# Designing a minibinder against a fructose phosphotransferase

How can a small helical protein grip a surface that is partly oily and partly charged? The site considered here, on protein-N(pi)-phosphohistidine--D-fructose phosphotransferase, mixes methionine, leucine, alanine and valine with histidines, lysines and acids. A binder must cover the nonpolar groups without stranding the polar ones.

Target sequence: MNIVGVTSCIAGLAHTPMAAKSLEKEGRKLGHQVHIEQQGAMGMIDKLTPQHIAEADFVLIAADRSIEEEERFAGKTVIRVKISQCVGHAAEVIAKCVAAVEARRNP

Starting binder, 88 residues: GILSDYFSDEELEFFAFIRRLYRIARQNREEAREYAKEYLEDMFREDGYEGEEEDFDDDYLEDAIDDYADLFIDWVEDYFERFLRRLR

A model of the two together, with the target as the first chain:
Amino acid sequence: MNIVGVTSCIAGLAHTPMAAKSLEKEGRKLGHQVHIEQQGAMGMIDKLTPQHIAEADFVLIAADRSIEEEERFAGKTVIRVKISQCVGHAAEVIAKCVAAVEARRNP
Amino acid sequence: GILSDYFSDEELEFFAFIRRLYRIARQNREEAREYAKEYLEDMFREDGYEGEEEDFDDDYLEDAIDDYADLFIDWVEDYFERFLRRLR
Repeated sequence: MNIVGVTSCIAGLAHTPMAAKSLEKEGRKLGHQVHIEQQGAMGMIDKLTPQHIAEADFVLIAADRSIEEEERFAGKTVIRVKISQCVGHAAEVIAKCVAAVEARRNP
Repeated sequence: GILSDYFSDEELEFFAFIRRLYRIARQNREEAREYAKEYLEDMFREDGYEGEEEDFDDDYLEDAIDDYADLFIDWVEDYFERFLRRLR
């Protein structure tokens, strides 16, 4: 699948980059294309392009606050998860999201 | 100051931490890994205290923490390489 996501964490500033890198690593090991935008203290890093969003099968939002520019995802399937789970359990998070999206497409 | 108008004390401390980590990593990767691990271990334990990462045990964390430290150092190096370009 094509997965796009946004990470943003106020409670733990390292969560933003760590979740993004963990999601990319584990998602790619599972055979997916993964693009994660970071919205943290360091600013917006690896901002999603319109093409990333258009091609995405779903959007994964891992944030403890409202994210910037969420209107870009209008019409997309959006799944929200706790950002700490994306740091330590990225493979499980991605597998569950993929299964949920597949179940909706093939009820 | 301008910076304090835009950043919390926690954000300023994080900036100082990653800047120091970057400097250490350019000279000694193993030392950088140990420095990063101290920060990340506290983060994971706090996550467990809040009930978000309650299945992290000490054996798992010890095995995985080197990988997480390397991911974090790689992110820090990439961040500063993009931002500061050509700094020595």

All structures and outcomes here are computed, and none is measured. Each candidate is made from the best design so far, called the template, and compared with it. Residues belong to the binder unless assigned to the target.

1. I18M+E46R renders the binder less potent in prediction. In the template, Ile18 on helix 2 rests against target Met42, while Glu46 has no lasting partner. The candidate cannot be placed reliably, so the cost could come from the more flexible methionine, the charge reversal or both.

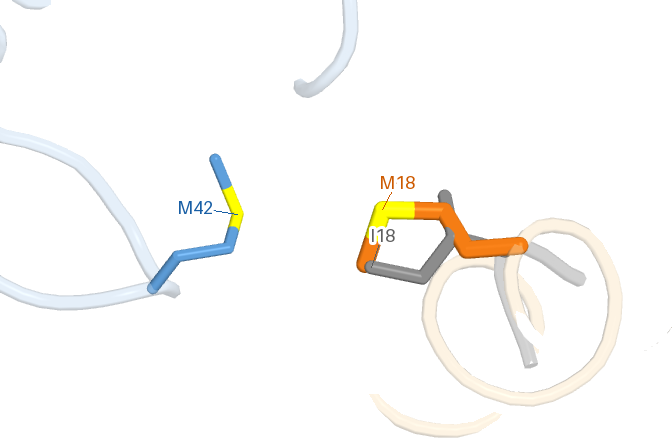
I18M beside target Met42, with the old side chain gray, the new one orange and the target blue. In every panel, a dashed line is a polar contact in that particular model; some don't hold up in repeat predictions, and the text doesn't count them.

2. With F15M+Y39K+E53H in place, the binder is predicted to underperform the template by far. Phe15 covers target Ala41 and Met42, Tyr39 covers target Ala14, and Glu53 only grazes the surface. No dependable pose emerges. Removing two aromatic rings from nonpolar contacts, and putting a charge in place of one, is a plausible cause.

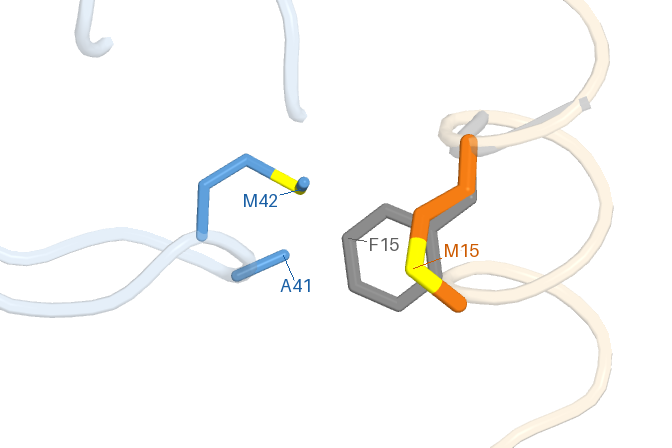
F15M near target Ala41 and Met42.

3. When F7Y+E53L+D57S+Y60Q is modeled, the complex is strongly destabilized, and its arrangement becomes uncertain. Phe7, Glu53 and Tyr60 only brush the target, and Asp57 has no steady contact, so the template's interface does not explain the loss.

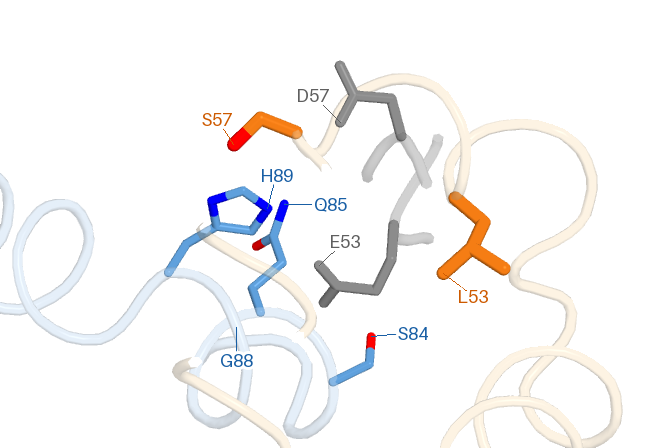
E53L and D57S laid onto the template's pose, near target Ser84, Gln85, Gly88 and His89.

4. E53D+Y68F+F72L lowers the binder's predicted potency. On helix 5, Phe68 packs against target Met18 and Val87 but lacks the hydroxyl that bonded to the latter's backbone. Leu72 keeps target Met18 and loses target Ala14, while Asp53 makes no stable contact. These small losses may add up.

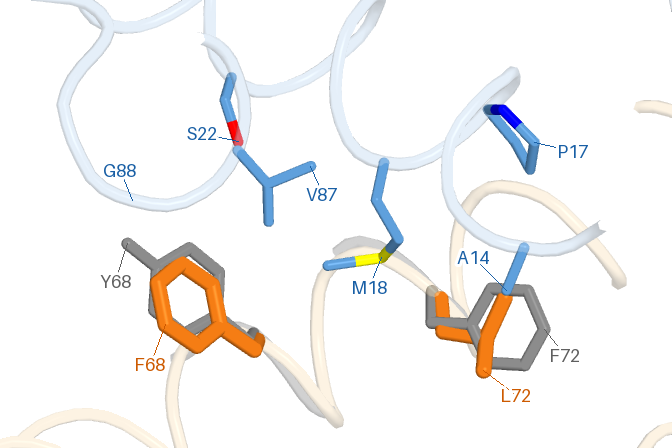
Y68F and F72L among target Ala14, Pro17, Met18, Ser22, Val87 and Gly88.

5. With E10K+Y49M+F56K+Y79V in place, the binder outperforms the template in prediction and becomes the new template. Glu10 only skimmed target Leu13, whereas Lys10 lies against it and hydrogen-bonds to the backbone of target Ile10 and Ala11. Lysine suits such a loop because its amine can donate to carbonyl oxygens. Elsewhere, Glu50 gains a salt bridge to target Lys82. Met49 makes no steady contact, Lys56 gives up the old ring's packing on target Gly88 and His89, and Val79 keeps target Met42 but loses target Ile45. The gain belongs to the set as a whole.

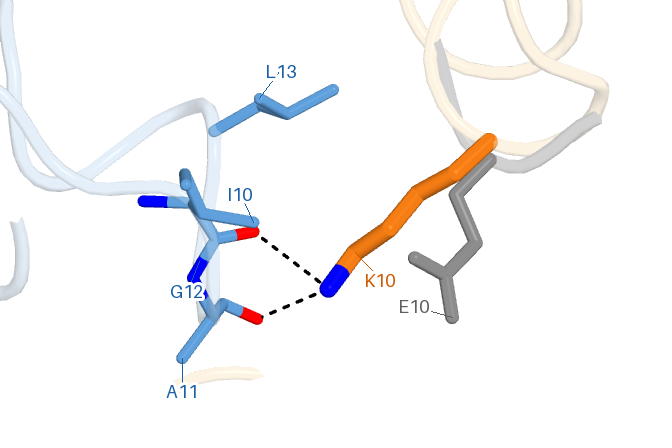
E10K beside target Ile10, Ala11, Gly12 and Leu13.

6. Modeling E50D+Y60P+L71F greatly destabilizes the complex. The shorter Asp50 loses the salt bridge to target Lys82, and Pro60 loses tyrosine's packing and backbone hydrogen bond at target Gly88. Phe71 meets target Lys21 as leucine did. Proline may also distort helix 5, since it has no amide hydrogen to donate.

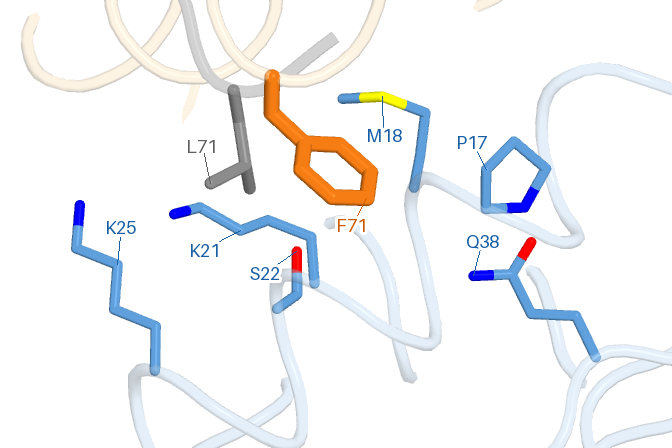
L71F among target Pro17, Met18, Lys21, Ser22, Lys25 and Gln38.

7. M43F+E50I+E53Y makes the binder far less potent by prediction, with no trustworthy pose. Met43 on helix 3 fits against target Ala14 and His15, where a rigid ring may be hard to accommodate. Isoleucine cannot form Glu50's salt bridge, and Glu53 has no regular contact to lose.

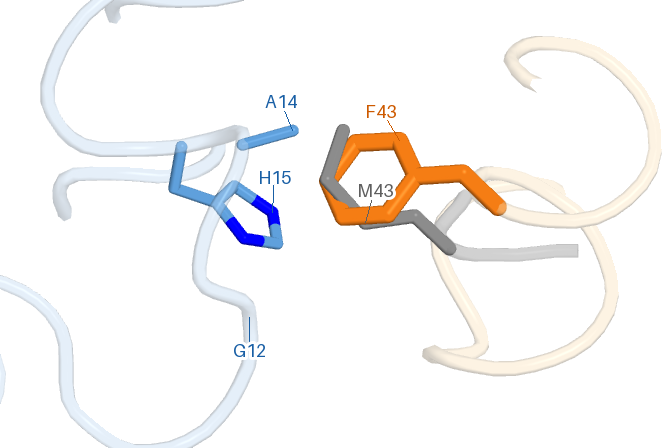
M43F near target Gly12, Ala14 and His15.

8. Carrying E11R+F15I+I18V+L71G, the binder is expected to fall far below the template, and its position is unresolved. Glu11 makes only glancing contact, but the other edits shrink side chains that cover target Ala41, Met42 and Lys21. Lost nonpolar coverage is a likely factor, and glycine also tends to loosen helices.

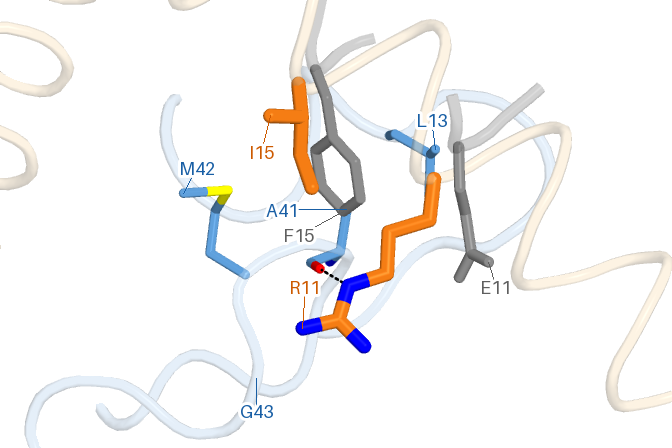
E11R and F15I near target Leu13, Ala41, Met42 and Gly43.

9. When F72M+R82W is modeled, the complex is severely destabilized and has no well-defined geometry. Phe72 sits on target Ala14 and Met18, and Arg82 pairs with target Asp46. Neutral tryptophan cannot replace that salt bridge, although its effect cannot be separated from that of the methionine.

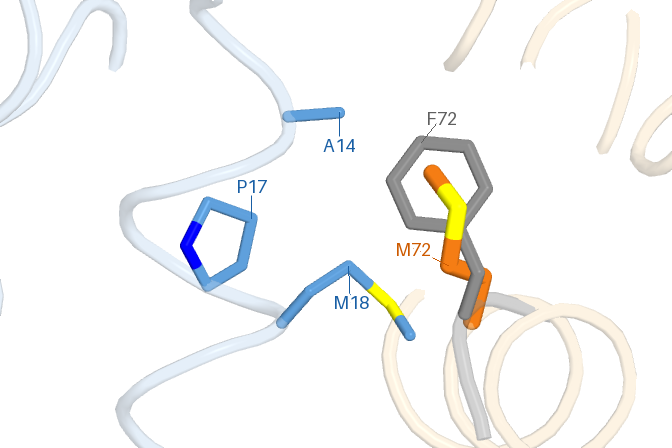
F72M laid onto the template's pose, near target Ala14, Pro17 and Met18.

10. L71E+F72L+W75V+R82Y sharply reduces predicted potency. All four positions lie on helix 5 and touch the target. Trp75 spans target Pro17 and Met42 while hydrogen-bonding to target Gln38, and valine has neither the reach nor the donor to imitate it. The charge that pairs with target Asp46 also goes. With no reliable pose, these explanations remain inferences.

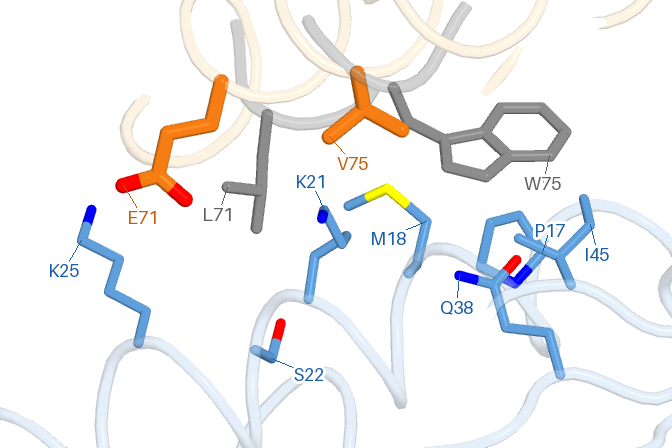
W75V and L71E laid onto the template's pose, near target Pro17, Met18, Lys21, Ser22, Lys25, Gln38 and Ile45.

11. With E11W+M43Y+Y68I+R82W in place, the binder is computed to trail the template badly and finds no settled orientation. The lightly engaged Glu11 becomes bulky, and Tyr68 loses the hydroxyl that bonds to target Val87. A ring at position 43 and the removal of Arg82 each accompany a large loss again, though neither is tested alone.

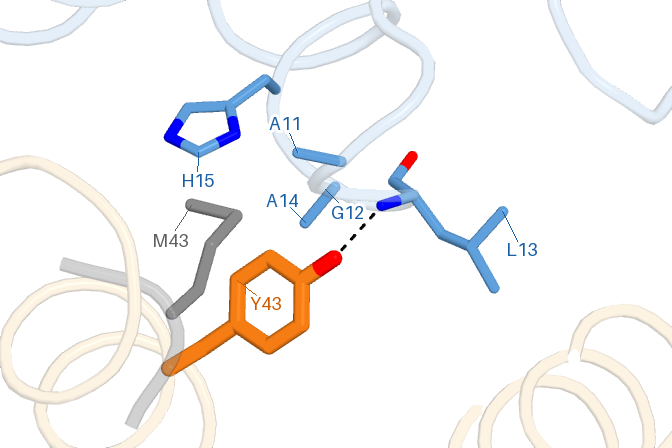
M43Y near target Ala11, Gly12, Leu13, Ala14 and His15.

12. When K10N+M43V is modeled, the complex is destabilized. Asn10 loses both of lysine's backbone partners and only grazes target Leu13. Val43 keeps target His15 but no longer meets target Ala14. Both replacements may be too short. The contacts of Glu50 and Tyr60 also disappear.

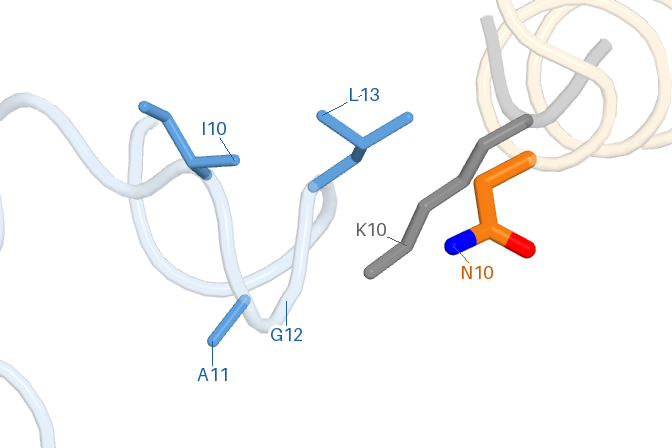
K10N beside target Ile10, Ala11, Gly12 and Leu13.

13. E53L+F83M renders the binder more potent in prediction, and both edits pass into the template. Leu53 on helix 4 packs against target Gln85 and His89, where glutamate had no steady hold. Even polar residues offer surfaces that a leucine can cover. Met83 just reaches target Met42, and Met43 adds target Val87, while Glu50's salt bridge and Tyr60's hydrogen bond lapse. E53L also appears in candidate 3, so its value may depend on the accompanying residues.

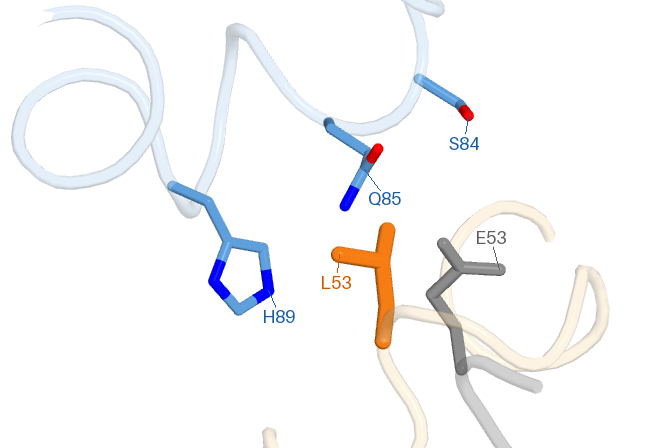
E53L near target Ser84, Gln85 and His89.

14. With K10Q+Y60Q+Y68L+F72L in place, the binder roughly matches the template in prediction, and the edits are not kept. Gln10 retains target Leu13 and the backbone bond to target Ile10. Leu68 still covers target Met18 and Val87, without tyrosine's hydrogen bond. Gln60 loses a marginal contact, Leu72 only brushes target Pro17, and Asp47 lets go of target His15. The contacts do not show why these losses cost so little.

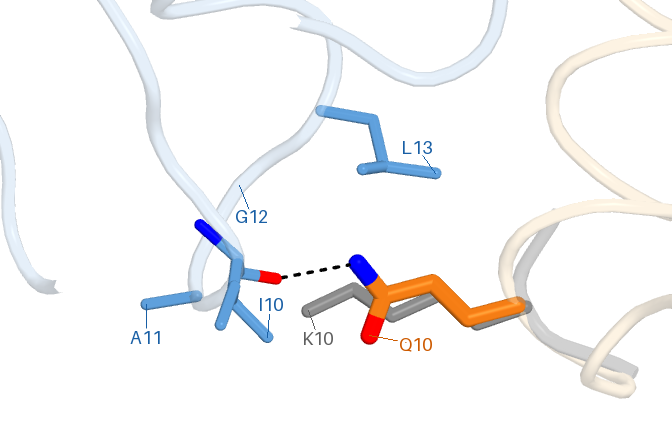
K10Q beside target Ile10, Ala11, Gly12 and Leu13.

15. Modeling M43V+K56L+Y68L leaves the complex much less stable, with no credible pose. In the current template, Met43 touches target Ala14, His15, Met18 and Val87, a spread that valine is unlikely to cover. Lys56 now bonds to the backbone of target Gly88, which a leucine side chain cannot do. Since candidate 14 tolerates Y68L, suspicion falls on the other two edits or on the combination.

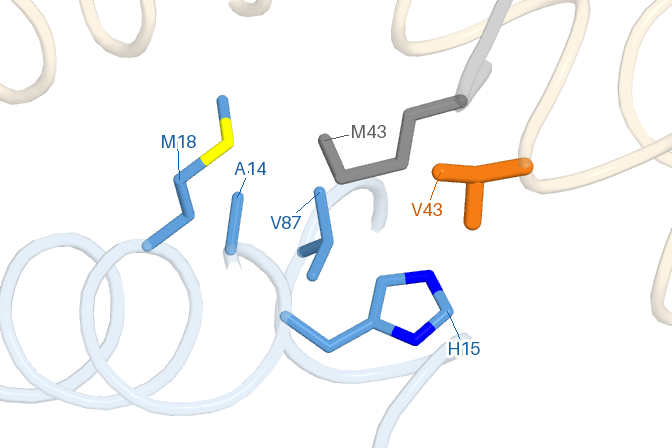
M43V among target Ala14, His15, Met18 and Val87.

16. L40I+A64L+Y68L renders the binder far more potent in prediction, and it becomes the template. Ile40 keeps leucine's contact with target Met18. Leu64 reaches target Gly88, where alanine had no steady contact; glycine leaves backbone exposed for a larger side chain to cover. Leu68 keeps target Val87 but gives up the hydrogen bond and target Met18. Helix 4 also engages further, with Met49 and Glu52 meeting target Ser84 and Leu53 meeting target Gly88, although Lys10 and Met43 shed some packing. Repacking around target Gly88 may explain the gain, but no edit is isolated.

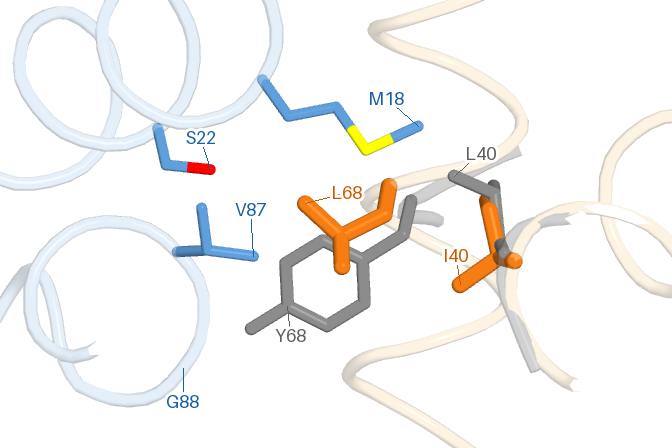
Y68L and L40I near target Met18, Ser22, Val87 and Gly88.

Candidate 16 is the best design overall, combining its edits with those of candidates 5 and 13. It is predicted to bind far better than the start, with a confidently modeled interface.

Final binder: GILSDYFSDKELEFFAFIRRLYRIARQNREEAREYAKEYIEDMFREDGMEGELEDKDDDYLEDLIDDLADLFIDWVEDVFERMLRRLR

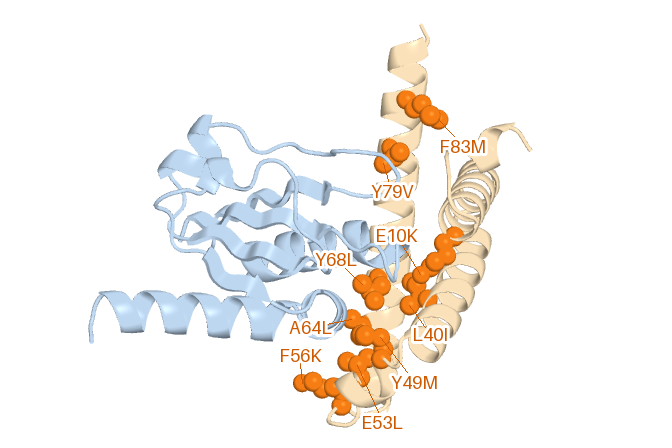
The final complex, with the target pale blue, the binder pale orange and side chains that differ from the start as orange spheres.

What does this target want? Because edits come in groups, the lessons for single positions are provisional. The predictions favor broad nonpolar coverage: Phe14, Phe15 and Ile18 over target Leu13, Ala41 and Met42, and Tyr39, Ile40, flexible Met43 and Phe72 over target Ala14, His15 and Met18. Trp75 supplies both a large ring and a donor for target Gln38. Around target Val87, Gly88 and His89, they favor Phe44 and leucines at 53, 64 and 68, where the hydroxyl of Tyr68 is dispensable.

The favored polar contacts include a long donor at position 10 for the target's loop backbone, and Asp47 against target His15. Complementary charges complete the modeled interface, with Glu52, Lys56, Asp67 and Arg82 pairing with target Lys82, Glu92, Lys25 and Asp46, respectively. The predictions argue against shrinking Phe15 or Trp75, replacing Met43 with a ring or valine, removing the charge at position 82, and putting proline or glycine into helix 5.